# Mutating a minibinder against the Obg domain

The starting design is a helical minibinder of 70 residues, and the prediction finds no convincing way to seat it on its target, the Obg domain of the GTPase Obg from Thermosipho africanus. Every structure and outcome here reflects a computational model's view of the interface rather than an experiment.

Starting design: LSEEELKKFMKKVPPMIIPEGQEEEFEEKMRERAKEAFGEENVEEAYEIMKKRAKKPLKRYRKSLRRRKR

Target: ADFIDRIVIYVKGGKGGDGSASFRHEKYVPKGGPDGGDGGNGGYVFLKANPNLSTLLSVSEKKKYIAENGENGKGKKMHGRNGKDVVIDVPVGTVVKDFETGEIIADLDKPGMVVCVARGGKGGRGNVHFKSSTMRAPKISERGFEGEERKLVLELKLL

Folding the sequences together gives this model.
């Protein structure tokens, strides 16, 4: 059948990129100061009510929707690029429920409604953030954070 | 407002973009949910925190619209 009105999917935001623990390389200076940039944020996962869809069939082709990870930070205080977001189109009238609790998270009953169902992970801070009077050349940085993950039930209401 | 209670609440009320012209109705519903969760005295604080936390996801979505055109 080409009509699907209930599916279960897994969504996960991308992991944040790691901060860099880099140092400037300057001519005739053996130890440059820290210049590590932050990692980028991971991509987010959204659902969008699309009036041109009448079934959950296209969404059912995948079981897992995972957004792109953020890129690691770089030297010269350059931040990593944010990961790409994922936008999942669903029919207008789709109810989004948390699989584990059964609670309704969102009711996408109007065209153009968008809900963020998984945030991307925050990028890690580069070593520049840890410079202090006692640690003038820190060799540490933060790792990127994991994105949110959820298991969702999508149900298409009939009116 | 405790961080734990806010964290649980935010999972139940994810950031949403609402069609133009329907923003006031949605805001009223969100304030009612905040009132139910945290009591009348905390509604405005909770709602302002919700709005602040929604800014980044909404901004990212609007950027993604440019990438979806082909």
């Amino acid at each position: 059948a080409d009509f699907i009105d209930r599916i279960v999917i897994y969504v996960k935001g991308g992991k944040g990129g790691d901060g860099s623990a880099s140092f400037r390389h300057e001519k005739y200076v053996p130890k440059g100061g820290p210049d590590g940039g932050d990692g980028g944020n991971g991509g987010y996962v959204f659902l969008k009510a699309n009036p041109n869809l009448s079934t959950l069939l296209s969404v059912s082709e995948k079981k897992k929707y995972i957004a792109e990870n953020g890129e690691n930070g770089k030297g010269k205080k350059m931040h990593g690029r944010n990961g790409k977001d994922v936008v999942i189109d669903v029919p207008v009238g789709t109810v989004v429920k948390d699989f584990e609790t059964g609670e309704i998270i969102a009711d996408l009953d109007k065209p153009g409604m968008v809900v963020c169902v998984a945030r991307g992970g925050k990028g890690g801070r580069g070593n520049v953030h840890f410079k202090s009077s006692t640690m003038r050349a820190p060799k540490i940085s933060e790792r990127g954070f994991e994105g949110e993950e959820r298991k969702l039930v999508l149900e298409l209401k009939l009116l | 407002l405790s961080e734990e209670e806010l964290k649980k609440f935010m999972k139940k009320v994810p950031p949403m973009i609402i069609p133009e012209g329907q923003e006031e109705e949605f805001e009223e519903k969100m304030r009612e949910r905040a009132k139910e969760a945290f009591g009348e005295e905390n509604v405005e604080e909770a709602y302002e925190i919700m709005k602040k936390r929604a800014k980044k996801p909404l901004k990212r979505y609007r950027k993604s619209l440019r990438r979806r055109k082909r």

Each trial mutates the parent, meaning the best design so far.

## 1. M16W

Problem: What does a tryptophan do in the binder's loop?

Solution: M16W leaves the predicted interaction as poor as before and is dropped. Neither version settles on the target, so there are no reliable contacts to compare.

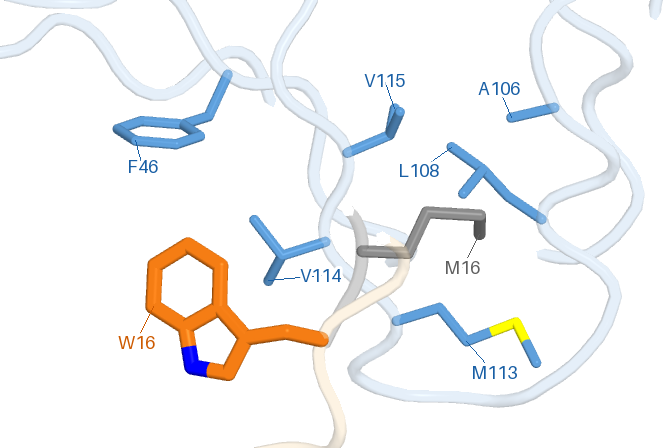
M16W near target F46, A106 and M113 to V115, with the old side chain gray, the new one orange and target residues blue. Dashes in these pictures mark polar contacts in a single prediction; the discussion ignores those that don't recur across predictions.

## 2. M10E/K29R/P57M

Problem: What happens when each of the three helices takes a mutation?

Solution: With M10E/K29R/P57M the modelled interaction gets far stronger, and this becomes the parent. The binder now has a defined position. Its E10 forms a salt bridge with target R119, its R29 forms another with target D109, and its M57 nestles against target Y44, F46, C116 and R119.

Flexible, nonpolar methionine suits that partly aromatic patch, and removing a proline may also steady helix 3. Because the mutations arrive together, none can claim the gain alone.

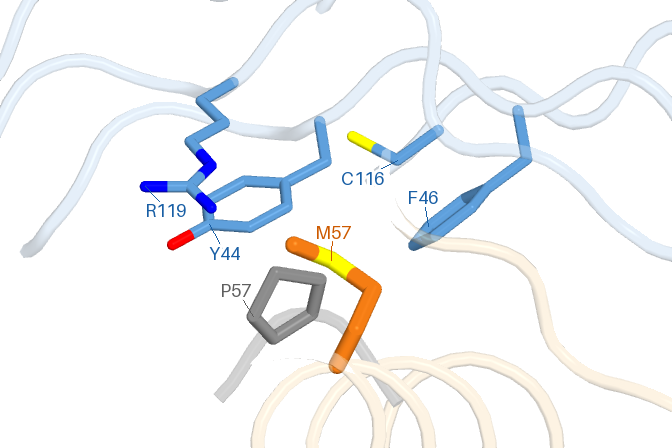
P57M with target Y44, F46, C116 and R119.

## 3. I17F

Problem: How does an aromatic ring fare at loop position 17?

Solution: I17F is predicted to stabilize the complex and is carried forward. Both residues lie against target V114 and share a backbone hydrogen bond with it. Phenylalanine also reaches target F46, while binder I18 gains contacts with target K110, G112 and M113. Broader packing plausibly explains the gain.

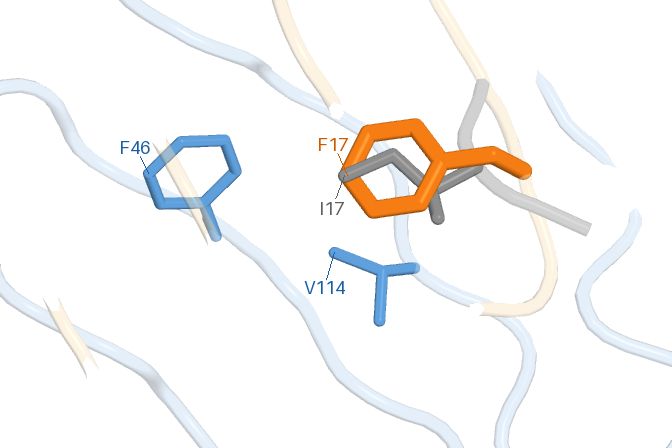
I17F with target F46 and V114.

## 4. P15I

Problem: What if isoleucine replaces a loop proline?

Solution: P15I is computed to be unfavorable, so the parent stays. The backbone hydrogen bond to target C116 survives, but binder I18 loses touch with target G112, as does binder M57 with target R119. Binder R53 also ends up near that arginine, pairing like charges. Proline's rigidity may help position the loop.

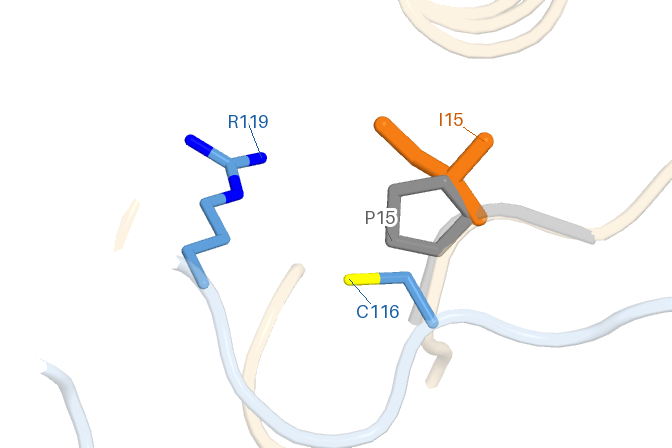
P15I with target C116 and R119.

## 5. K12H/P15I/M30V

Problem: How does the same swap behave alongside two helix mutations?

Solution: K12H/P15I/M30V is expected to reduce affinity sharply and is discarded. Binder position 12 only grazes the target before and after, position 30 makes no lasting contact, and I15 keeps its backbone bond. Elsewhere, binder E10 loses its salt bridge to target R119, and binder K11 its hydrogen bond to target R150. These indirect losses may matter, though no single mutation can be blamed.

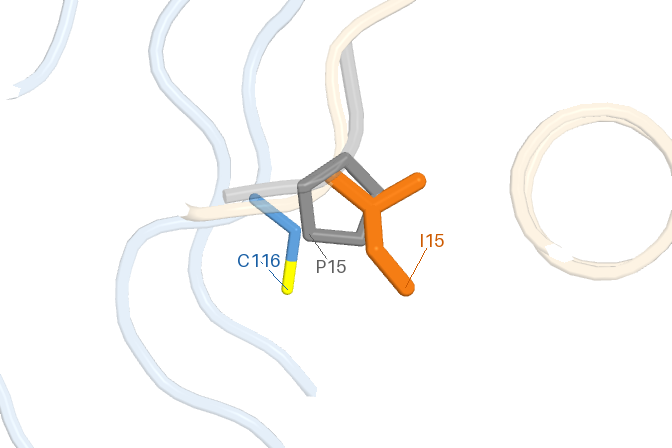
P15I with target C116.

## 6. E10D

Problem: Does the length of the acid at position 10 matter?

Solution: E10D is predicted to be advantageous and joins the parent. Aspartate makes the same salt bridge to target R119 as glutamate. A shorter side chain may give up less freedom in doing so, but the contacts themselves do not explain the improvement.

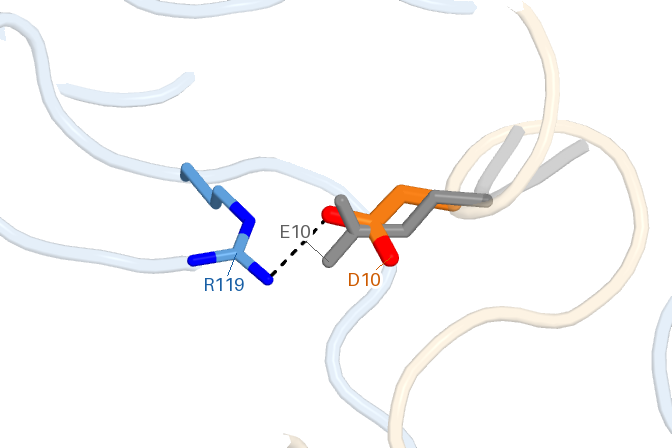
E10D with target R119.

## 7. A54Q

Problem: What does a larger, polar side chain do at position 54 in helix 3?

Solution: The modelled interaction gets weaker with A54Q, which is not kept. Neither residue touches the target consistently, so the effect is probably indirect. Some contacts appear elsewhere, while binder M16 leaves target A106 and binder R33 loses its hydrogen bond to the backbone of target I104.

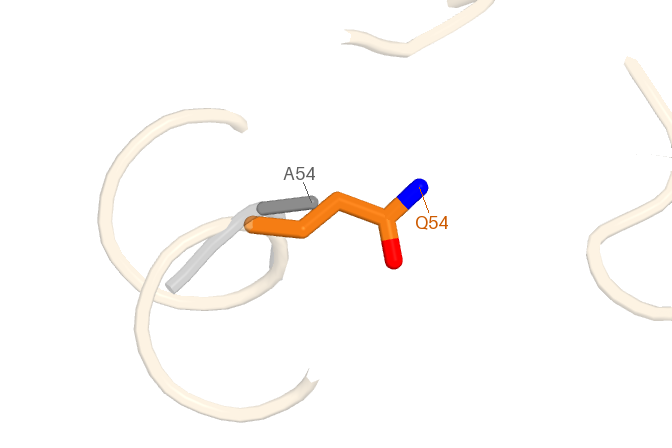
A54Q, with no target residue near enough to draw.

## 8. I18R

Problem: How does the loop respond to a positive charge at position 18?

Solution: I18R is predicted to be severely damaging and is rejected. Isoleucine rests against target K110 and M113, whereas the arginine variant cannot be placed reliably at all. Trading nonpolar packing for a positive charge beside a lysine is a likely cause.

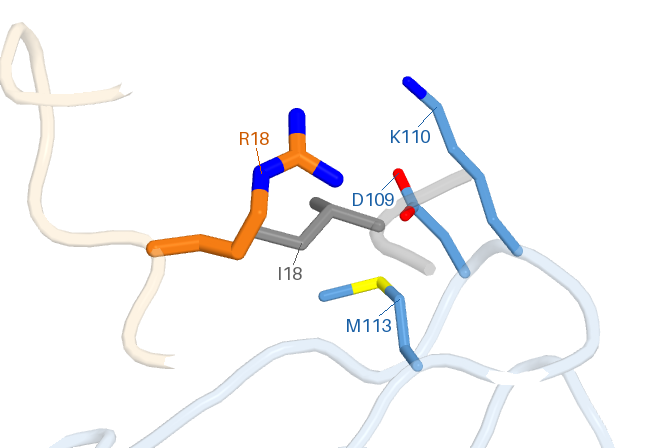
I18R with target D109, K110 and M113, the parent overlaid on the new pose.

## 9. S64K

Problem: What if lysine replaces a serine that faces a target aspartate?

Solution: S64K is predicted to destabilize the complex greatly, and the parent stands. Serine, on helix 3, touches and hydrogen-bonds to target D85. Lysine could in principle form a salt bridge, yet the binder no longer finds a dependable position. The spot may be too tight for a long side chain.

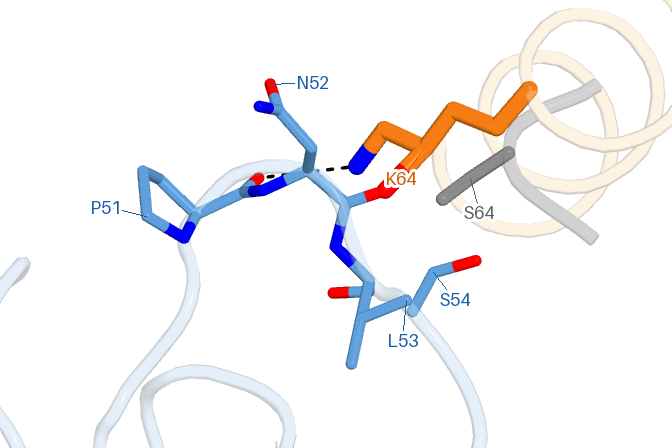
S64K with target P51, N52, L53 and S54, the parent overlaid on the new pose.

## 10. K11D/K12Y/P15M

Problem: What comes of replacing two helix 1 lysines and a loop proline?

Solution: K11D/K12Y/P15M is computed to be highly unfavorable and is set aside. Each new residue finds partners: D11 forms a salt bridge with target R119, Y12 hydrogen-bonds to target E103 and R150, and M15 meets target I105 and A106.

However, binder P14 leaves target I105 and V115, and binder M16 leaves target A106. The loop seems to shift, perhaps costing more than the new contacts repay.

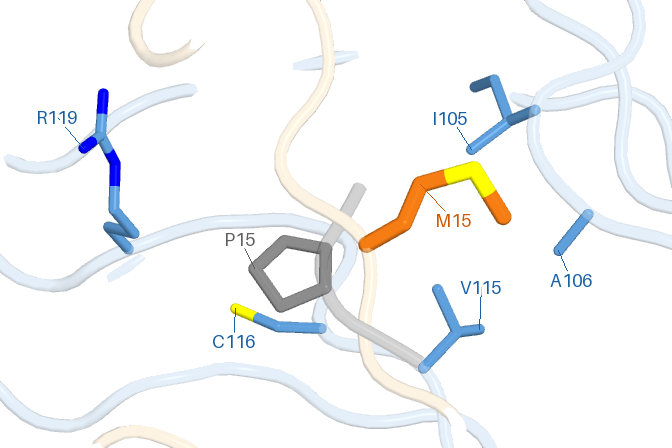
P15M with target I105, A106, V115, C116 and R119.

## 11. F17I

Problem: What happens if position 17 returns to isoleucine?

Solution: F17I is predicted to be tolerated, with no clear change, so the parent keeps phenylalanine. Contact with target F46 goes, while the packing and backbone bond with target V114 remain. The ring's benefit in trial 3 may therefore depend on the surrounding sequence, which now includes binder D10.

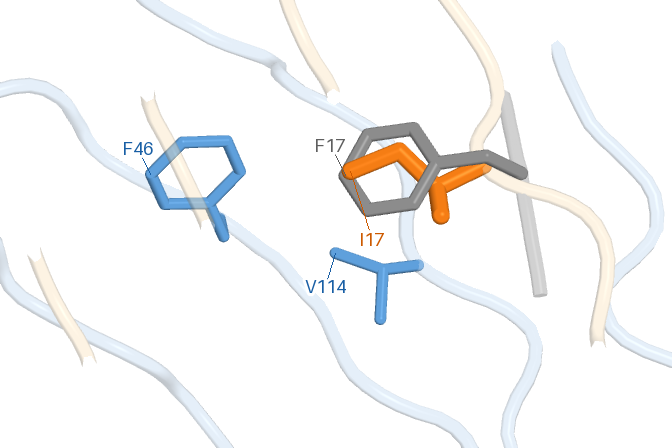
F17I with target F46 and V114.

## 12. K11E

Problem: Does reversing the charge at position 11 matter?

Solution: K11E leaves expected affinity about the same and is not adopted. Either residue leans on target R150 and hydrogen-bonds to it through the binder's backbone, which may be why charge makes little difference.

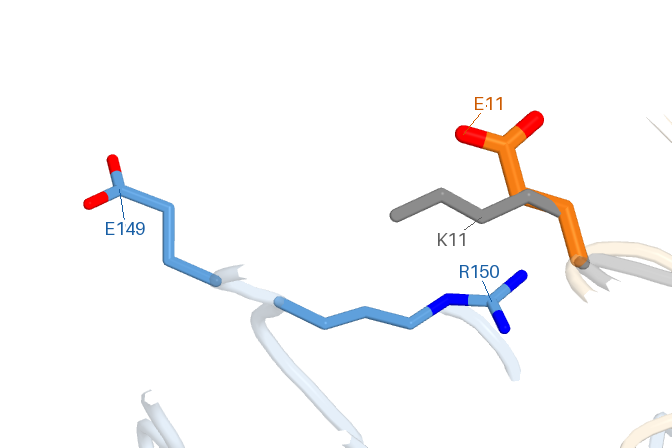
K11E with target E149 and R150.

## 13. P14V/F26M/Y61A

Problem: What follows from swapping a proline and two aromatic residues?

Solution: With P14V/F26M/Y61A the modelled interaction gets much weaker, and the parent is retained. In the loop, V14 preserves the contacts with target I105 and V115. On helix 2, M26 loses the hold that phenylalanine has on target M113, and on helix 3, A61 still reaches target F46 but not V114. Lost aromatic packing is a reasonable suspect, although these mutations are not tested separately.

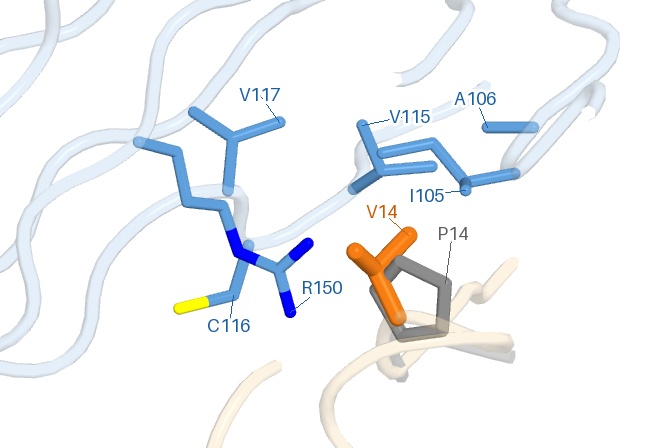
P14V with target I105, A106, V115, C116, V117 and R150.

## 14. R29Q

Problem: How does a neutral amide compare with arginine on helix 2?

Solution: R29Q is computed to be roughly neutral, leaving the parent unchanged. Arginine forms salt bridges with target D107 and D109. Glutamine instead sits against target D107 and hydrogen-bonds to its backbone, which may compensate.

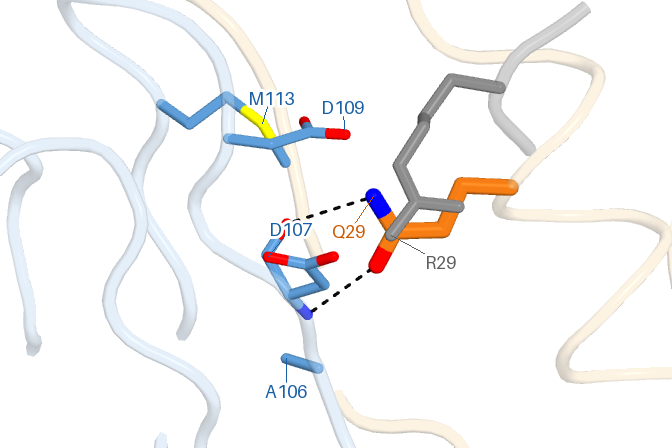
R29Q with target A106, D107, D109 and M113.

## What this target wants

The best design carries M10D/I17F/K29R/P57M. Its predicted interaction is far stronger than the starting design's, though confidence in the interface is only moderate.

Final design: LSEEELKKFDKKVPPMFIPEGQEEEFEERMRERAKEAFGEENVEEAYEIMKKRAKKMLKRYRKSLRRRKR

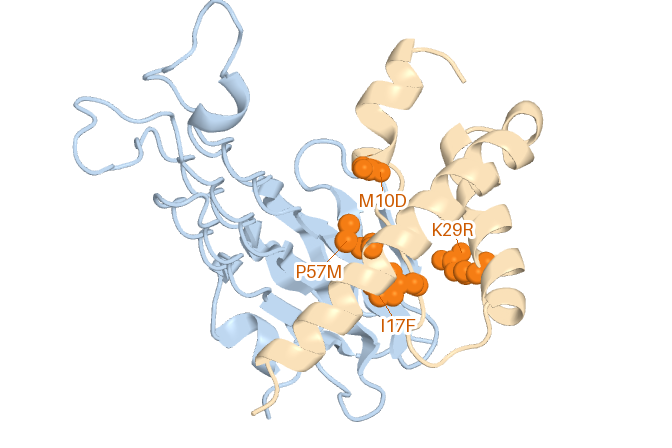
The final complex, with the target pale blue, the binder pale orange and side chains that differ from the start as orange spheres.

The predictions favor a nonpolar binder loop, P14 to P19, lying along a target strand, with backbone hydrogen bonds from binder positions 15 and 17 to target C116 and V114. Proline is preferred at 15, phenylalanine or isoleucine can serve at 17, and isoleucine suits 18. Large hydrophobic side chains flank this loop: binder M57 and Y61 cover the patch around target F46, and binder F26 meets target M113.

Among the polar contacts, the predictions favor a short acid at binder position 10, facing target R119, and a small hydrogen-bonding residue at 64, facing target D85. Binder position 11 accepts either charge, and 29 accepts arginine or glutamine. They argue against arginine at 18, lysine at 64, glutamine at 54, replacing P15, and changing P14, F26 and Y61 together.